Interviewer: The target is the HTH-type transcriptional regulator SarZ: MNKEDILKTIFSLVVNFVNFFQTNKVFSKMTTNEFYVFLFIALNKDVTMKECSQKLNLSKSTVTVIIDKLEHENLVKRKRSSKDRRKIFLILTKKGENIFHKFLEDFNKIVDYTISKIPDNELQIINKGFEYFIKNLGGEKK

The starting antibody Fv is: VH: QITLKESGPTLVKPTQTLTLTCTFSGFSLDLFFLRASWIRQPPGKALEWLALIQLEHVKLNNPSLKSRLTVTKDTSKNQVVLTMTNMDPVDTATYYCARIRSFYVYDYWGQGTLVTVSS VL: DIQMTQSPSSLSTSVGDRVTITCRASQGISNELAWYQQKPGKAPKLLIYEASKLRSGVASRFSGSGSGTDFTFTISSLQPEDVATYFCQQAYDARATFGQGTKLEIK

Folding the sequences together gives this model.
């Protein structure tokens, strides 16, 4: 397998994920950056505005506009840290959580169809391959 | 070889909190698609699903018990933990952990642990 | 909640006989049904998934059929080691629900 085949595989995974995201009625109405911010908040603990800006490569002002919109739509809310009251965390509302869980349920069905015929030992090999690949990408390695 | 093992107390007094740990062997809980559930069976009765966890932030509790249940996952120890508050004699059951690989089907189960709730 | 109704509740028959157990869902669940065997004091064991697919390592005398709301589990020729309780589970919804079970005994 050469480098071009690897690139084609990664691109296919990205395209299929994006196409799947667009089938969700709520997410299809979001801009790409709004979806990325929402998903980052849903998948991570103790998310701050700074983390959104840094991890998603968005300006602070862009993140603020997106959070204000998601909060207006009752999908995300700001919450003060109980440990450090100067810190504001971003969390999903109950409505946001329900939408995210519906999305995950649909995503899991697609994954389940894909992996249903793969033996456990081969799935562990595939998982190790993804772990190794991600660990060796740029950014936060070491 | 894949195995699951439940550990924790077998006797609990009413109002106490139950904590059960499920330890996986032969397979890593670090897989994002892998899901685990806690399921209980009162003596002589049908199985009842309690909770499901896929990721630390992706979990679902049985609505009839939701405020009493907390489920967590520790991938470094390959463990899933159930906490159930305010135990009552009606909660006397055998508690199982079980693995979902795909399609909400439980392909591996622990041996179960009987928890008796009594004064 | 998707309710699973199983019949019969118990069954006593002879070695070599054909055994049939039925399961009905309160709504359509496509083929998303599993069958389990549970021996006394033991954890359930998955036999059949997707209504009719036999799990690897499970004896070929076990089979399942059906879709929608009506499902059938069959043991083609009962063996002594098949004495157990059998139950269905809908796998359509993450909130699993189980049949009450069928206790199978040998005369």

Where is the site?

Designer: It is mostly helical, with charged target residues such as Glu105, Asp112 and Asp120 alongside hydrophobic Ile115 and Leu123. All structures and outcomes here are computed, not measured. Numbering is sequential along each chain; binder residues carry VH or VL, and the rest are the target's.

Interviewer: VH Phe33 rests against Ile115 and Leu123. Would VH F33W be expected to weaken binding?

Designer: No, better binding is predicted, so this becomes the working design. Tryptophan keeps both contacts and reaches Asn127, while VH Tyr104 settles against Glu105, Asn108 and Lys109. The larger ring probably fills the space better.

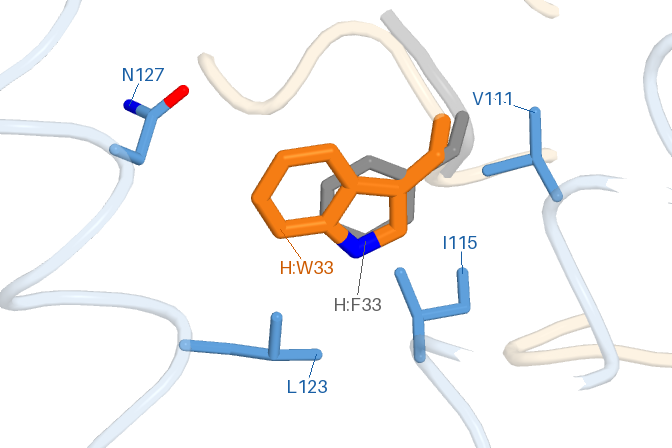
VH F33W near Ile115, Leu123 and Asn127, with the old side chain gray, the new one orange and target residues blue. Only one of the repeated predictions is pictured each time, with dashes for its possible hydrogen bonds; the discussion ignores those that don't recur across predictions.

Interviewer: VH Arg35 forms a salt bridge with Asp112, and VH Tyr104 hydrogen-bonds to Asn108. Will VH R35F plus VH Y104N strengthen predicted binding?

Designer: No, it is predicted to be far weaker. Neither new residue can be placed reliably. Losing those polar interactions may be responsible, but this trial cannot separate the mutations.

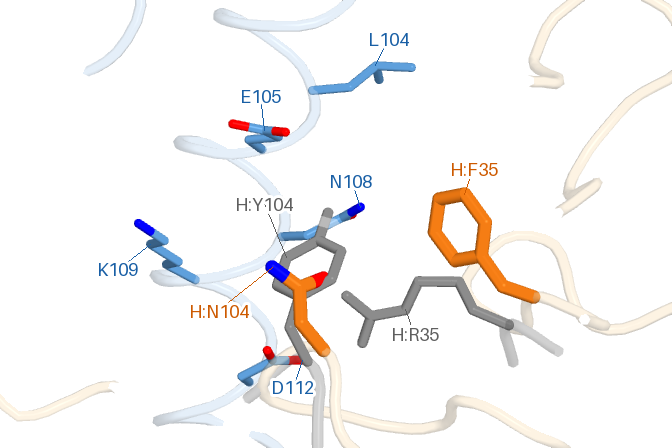
VH R35F and VH Y104N near Glu105, Asn108, Lys109 and Asp112.

Interviewer: VH Gln54 hydrogen-bonds to Asn108. VH Arg101 pairs with Asp120 and bonds to the backbones of Ile115 and Ile118. With VH Q54L and VH R101S, would modelled binding suffer?

Designer: Yes, severely, and the pose becomes uncertain. Presumably leucine and a short serine cannot sustain that network, though either could dominate the loss.

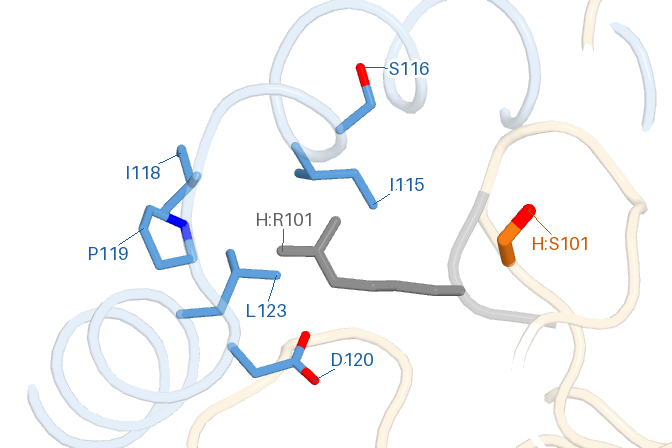
VH R101S, laid onto the earlier design's pose, near Ile115, Ile118 and Asp120.

Interviewer: VH Ser102 lies against Asp112, and VL Glu50 grazes Tyr113. What is the net effect of VH S102K with VL E50D?

Designer: A net loss in predicted binding. Lysine adds a hydrogen bond to the Ser116 backbone, while the shorter aspartate makes no lasting contact. These contacts don't clearly explain the decline.

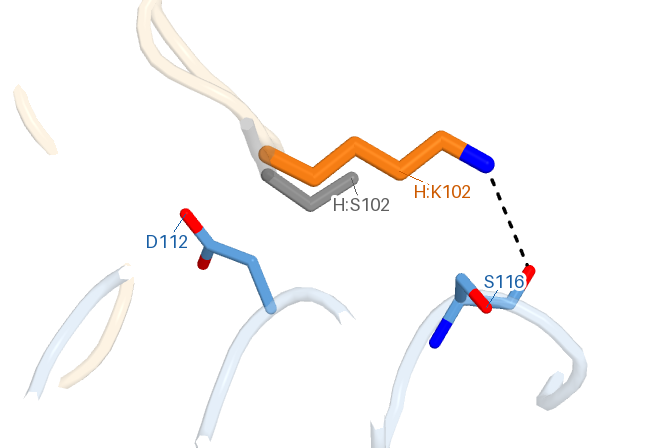
VH S102K near Asp112 and Ser116.

Interviewer: VH Leu31 touches Asn127, and the VL Tyr92 backbone bonds to Lys109. True or false: VH L31F with VL Y92V is predicted to bind less tightly.

Designer: False; predicted binding is roughly equal, and the working design stays. Phenylalanine adds Leu123, while other contacts come and go. Valine keeps the backbone bond, which apparently needs no tyrosine.

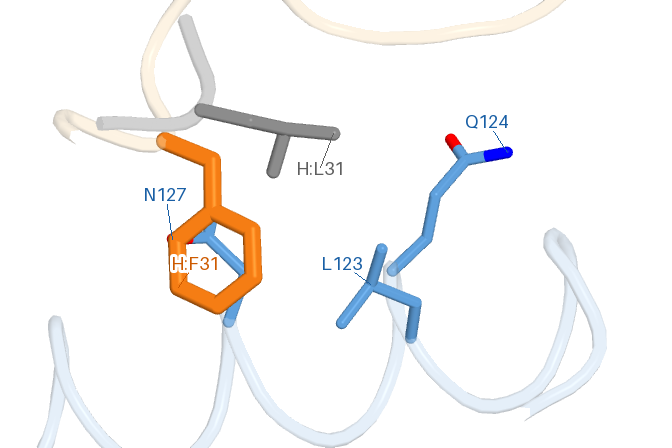
VH L31F near Leu123, Gln124 and Asn127.

Interviewer: VL Asp93 sits close to Glu105. Is VL D93R likely to harm predicted binding?

Designer: No, it is predicted to help, and it joins the working design. Arginine lies against Glu105 and forms a salt bridge, probably turning repulsion between two acids into attraction.

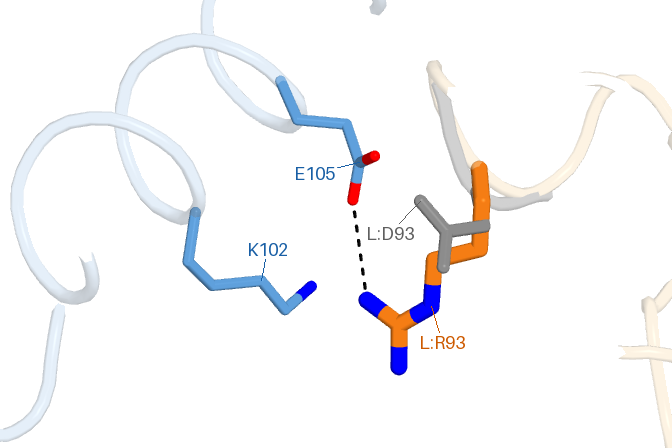
VL D93R near Lys102 and Glu105.

Interviewer: VH Tyr104 contacts Glu105 and Lys109 as well as bonding to Asn108. Would the VH Y104H variant be expected to bind less well than the working design?

Designer: Yes, predicted binding is much weaker. Histidine holds no consistent contact, suggesting that the smaller ring cannot span this stretch of helix.

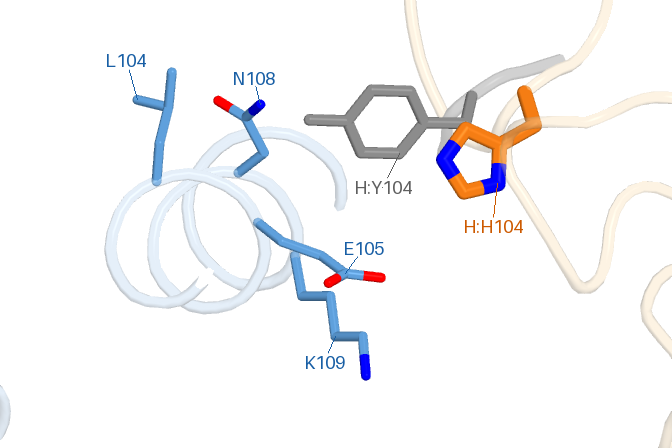
VH Y104H near Glu105, Asn108 and Lys109.

Interviewer: VH Leu31 now touches Gln124, and VH Ser102 touches Asp112 and Ser116. Is the variant with VH L31H and VH S102H predicted to engage the target more strongly?

Designer: No, less strongly, the predictions say. VH His31 only brushes Asn127, VH His102 keeps serine's partners, and VH Arg99 loses its salt bridge to Asp120. Poorer packing or a disturbed loop could contribute.

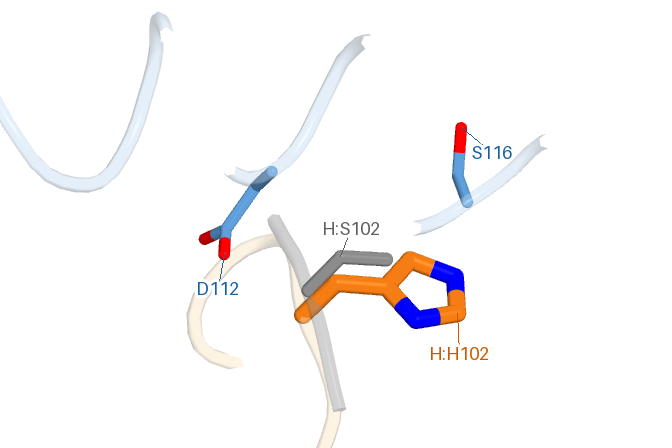
VH S102H near Asp112 and Ser116.

Interviewer: VH Arg35 leans on Asn108 while pairing with Asp112. If VH R35E were made, would modelled binding suffer?

Designer: Yes, predicted binding would suffer badly. Glutamate has no dependable placement, plausibly because it brings negative charge toward Asp112 in place of a salt bridge.

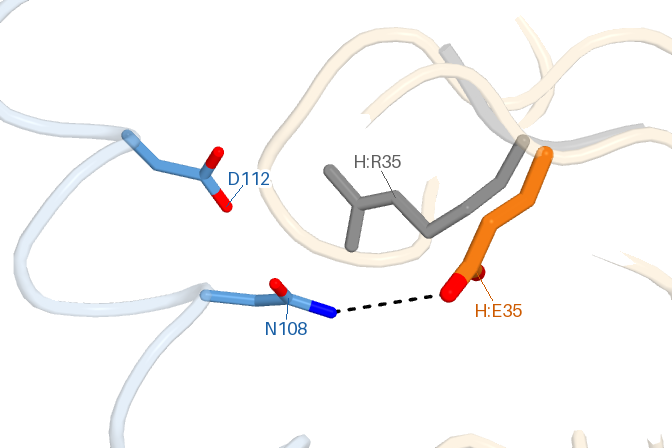
VH R35E near Asn108 and Asp112.

Interviewer: In CDR-H1, the VH Asp30 backbone bonds to Asn127, which VH Phe32 only skims. What is the net effect of VH D30T with VH F32L?

Designer: A net gain in computed binding, and both are carried forward. Threonine adds hydrogen bonds to Asn127 and Glu131. Leucine nestles among Ile115, Leu123, Asn127 and Phe130, its backbone bonding to Asn127. Better hydrophobic fit and one less acid near Glu131 may both help; their shares are unknown.

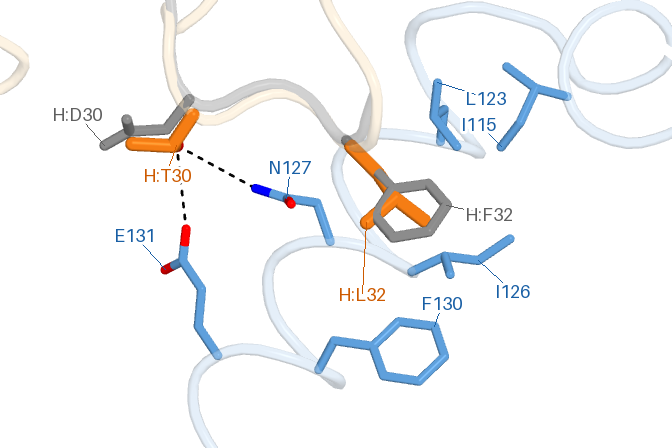
VH D30T and VH F32L near Ile115, Leu123, Asn127, Phe130 and Glu131.

Interviewer: VL Arg93 pairs with Glu105 but also sits near the positive Lys102. True or false: reverting with VL R93D loosens predicted binding.

Designer: True, it is predicted to bind less tightly. Aspartate again faces Glu105, and some CDR-H1 contacts shift. The salt bridge seems to outweigh any repulsion from Lys102.

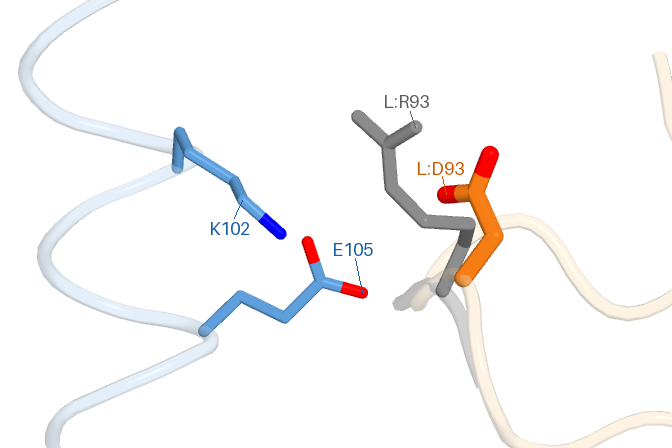
VL R93D near Lys102 and Glu105.

Interviewer: Suppose VL R93D comes with VH Q54Y, replacing the glutamine bonded to Asn108. Is that likely to be harmful?

Designer: Yes, predicted binding declines. Tyrosine meets Leu104 instead of Asn108, and the Glu105 salt bridge is gone. Since the reversion alone also loses ground, tyrosine's own effect is unclear.

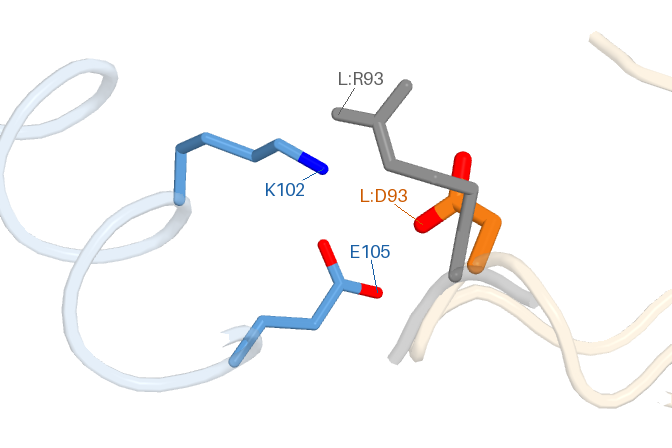
VL R93D beside Lys102 and Glu105.

Interviewer: In CDR-H3, VH Arg101 holds Asp120 and the target backbone, while VH Ser102 meets Asp112 and Ser116. Would VH R101P with VH S102K be expected to weaken binding?

Designer: Yes, predicted binding is far weaker. Proline scarcely reaches Asp112 and Ile115, while lysine keeps serine's partners. The lost arginine network is a likely cause, though lysine may contribute.

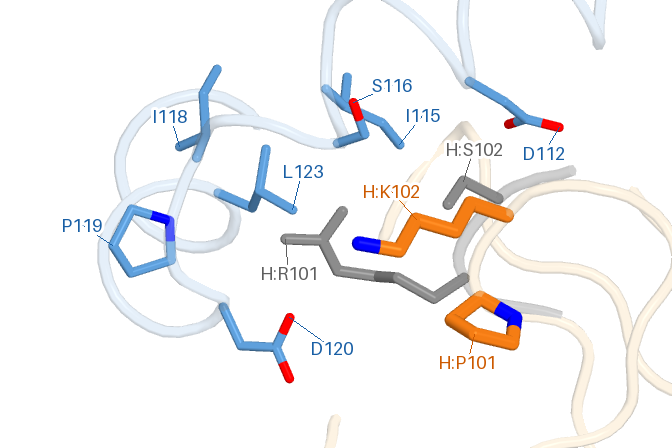
VH R101P and VH S102K near Asp112, Ile115, Ser116 and Asp120.

Interviewer: Returning to VL Arg93, the partner of Glu105, is VL R93M predicted to let the binder engage more strongly?

Designer: No, far less strongly in the model. Uncharged methionine finds no stable partner, and VH Leu32 loses Leu123 and Phe130. The missing salt bridge probably matters, but doesn't explain why methionine fares worse than aspartate.

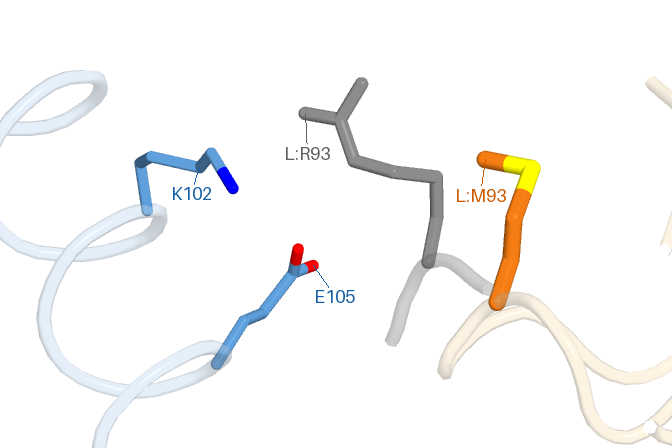
VL R93M near Lys102 and Glu105.

Interviewer: VH Ser102 sits against Asp112 and Ser116. If VH S102T were made, would computed binding suffer?

Designer: No, predicted binding would hold steady, and serine stays. Threonine adds contact with Ile115, so its extra methyl group seems to fit without clear benefit.

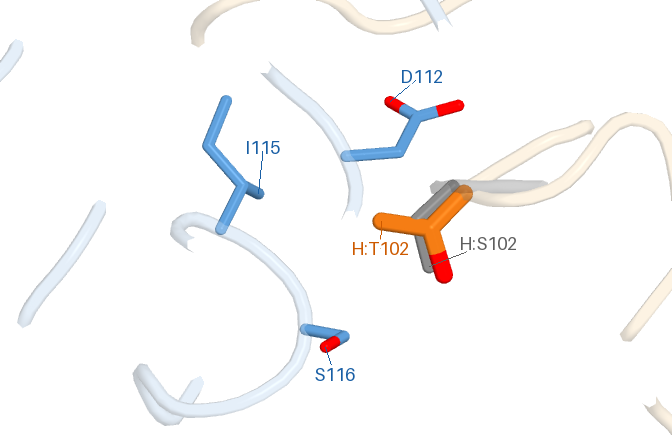
VH S102T near Asp112, Ile115 and Ser116.

Interviewer: What is the net effect of VH R35T, replacing the arginine that meets Asn108 and Asp112?

Designer: A large net loss in predicted binding. Threonine makes no sustained contact, probably because it lacks both the reach and the charge to pair with Asp112.

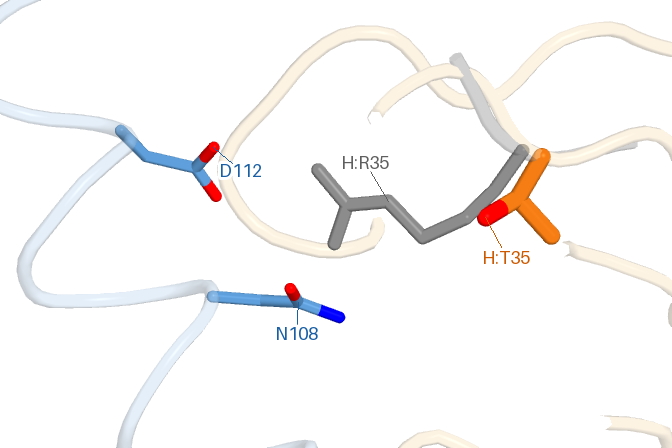
VH R35T near Asn108 and Asp112.

Interviewer: Besides its polar bonds, VH Arg101 lies along Ile115 and Leu123. True or false: VH R101Y is predicted to bind less tightly.

Designer: True, predicted binding falls sharply, and no reliable pose emerges. An aromatic ring apparently cannot replace arginine's salt bridge and backbone hydrogen bonds.

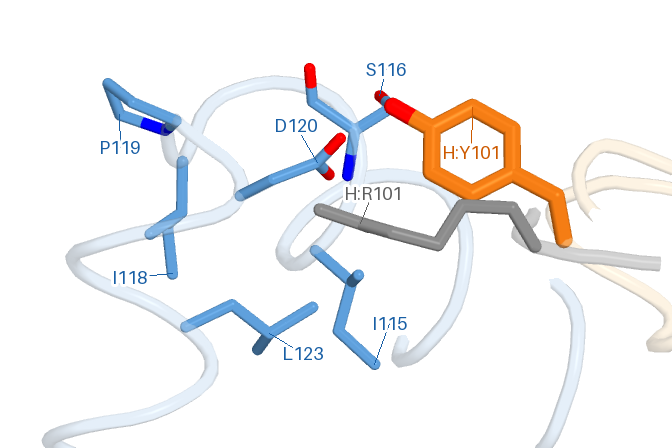
VH R101Y near Ile115, Ile118, Asp120 and Leu123.

Interviewer: Which design ranks highest overall?

Designer: The one carrying VH D30T, VH F32L, VH F33W and VL D93R. Its predicted binding is far better than the start's, with moderate confidence in the interface. Its sequence is: VH: QITLKESGPTLVKPTQTLTLTCTFSGFSLTLLWLRASWIRQPPGKALEWLALIQLEHVKLNNPSLKSRLTVTKDTSKNQVVLTMTNMDPVDTATYYCARIRSFYVYDYWGQGTLVTVSS VL: DIQMTQSPSSLSTSVGDRVTITCRASQGISNELAWYQQKPGKAPKLLIYEASKLRSGVASRFSGSGSGTDFTFTISSLQPEDVATYFCQQAYRARATFGQGTKLEIK

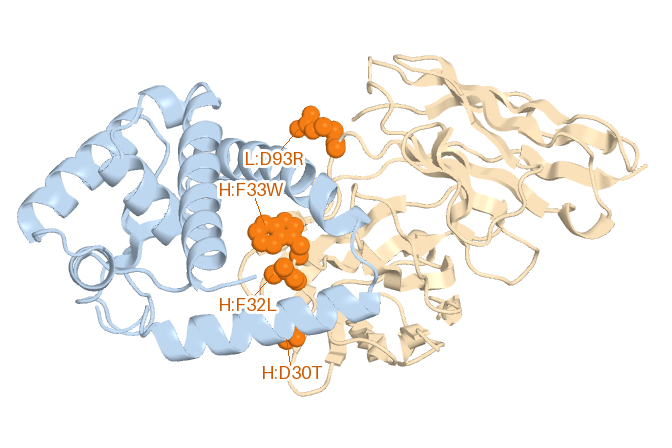
The final complex, with the target pale blue, the binder pale orange and side chains that differ from the start as orange spheres.

Interviewer: What does this target want from a binder?

Designer: The predictions favor arginines facing its acids: VH Arg35 at Asp112, VH Arg101 at Asp120 and the nearby backbone, and VL Arg93 at Glu105. They favor large aromatics on the helix, with VH Trp33 against Phe107, Val111 and Ile115, and VH Tyr104 across Glu105, Asn108 and Lys109. As a pair, VH Thr30 and VH Leu32 suit polar Asn127 and Glu131 and the adjoining hydrophobic patch.

Serine or threonine serves at VH position 102; bulkier residues there appear only in losing pairs, so the case against them is tentative. Above all, the predictions argue against replacing those arginines, shrinking VH Tyr104, or setting an acid opposite Glu105 or Asp112.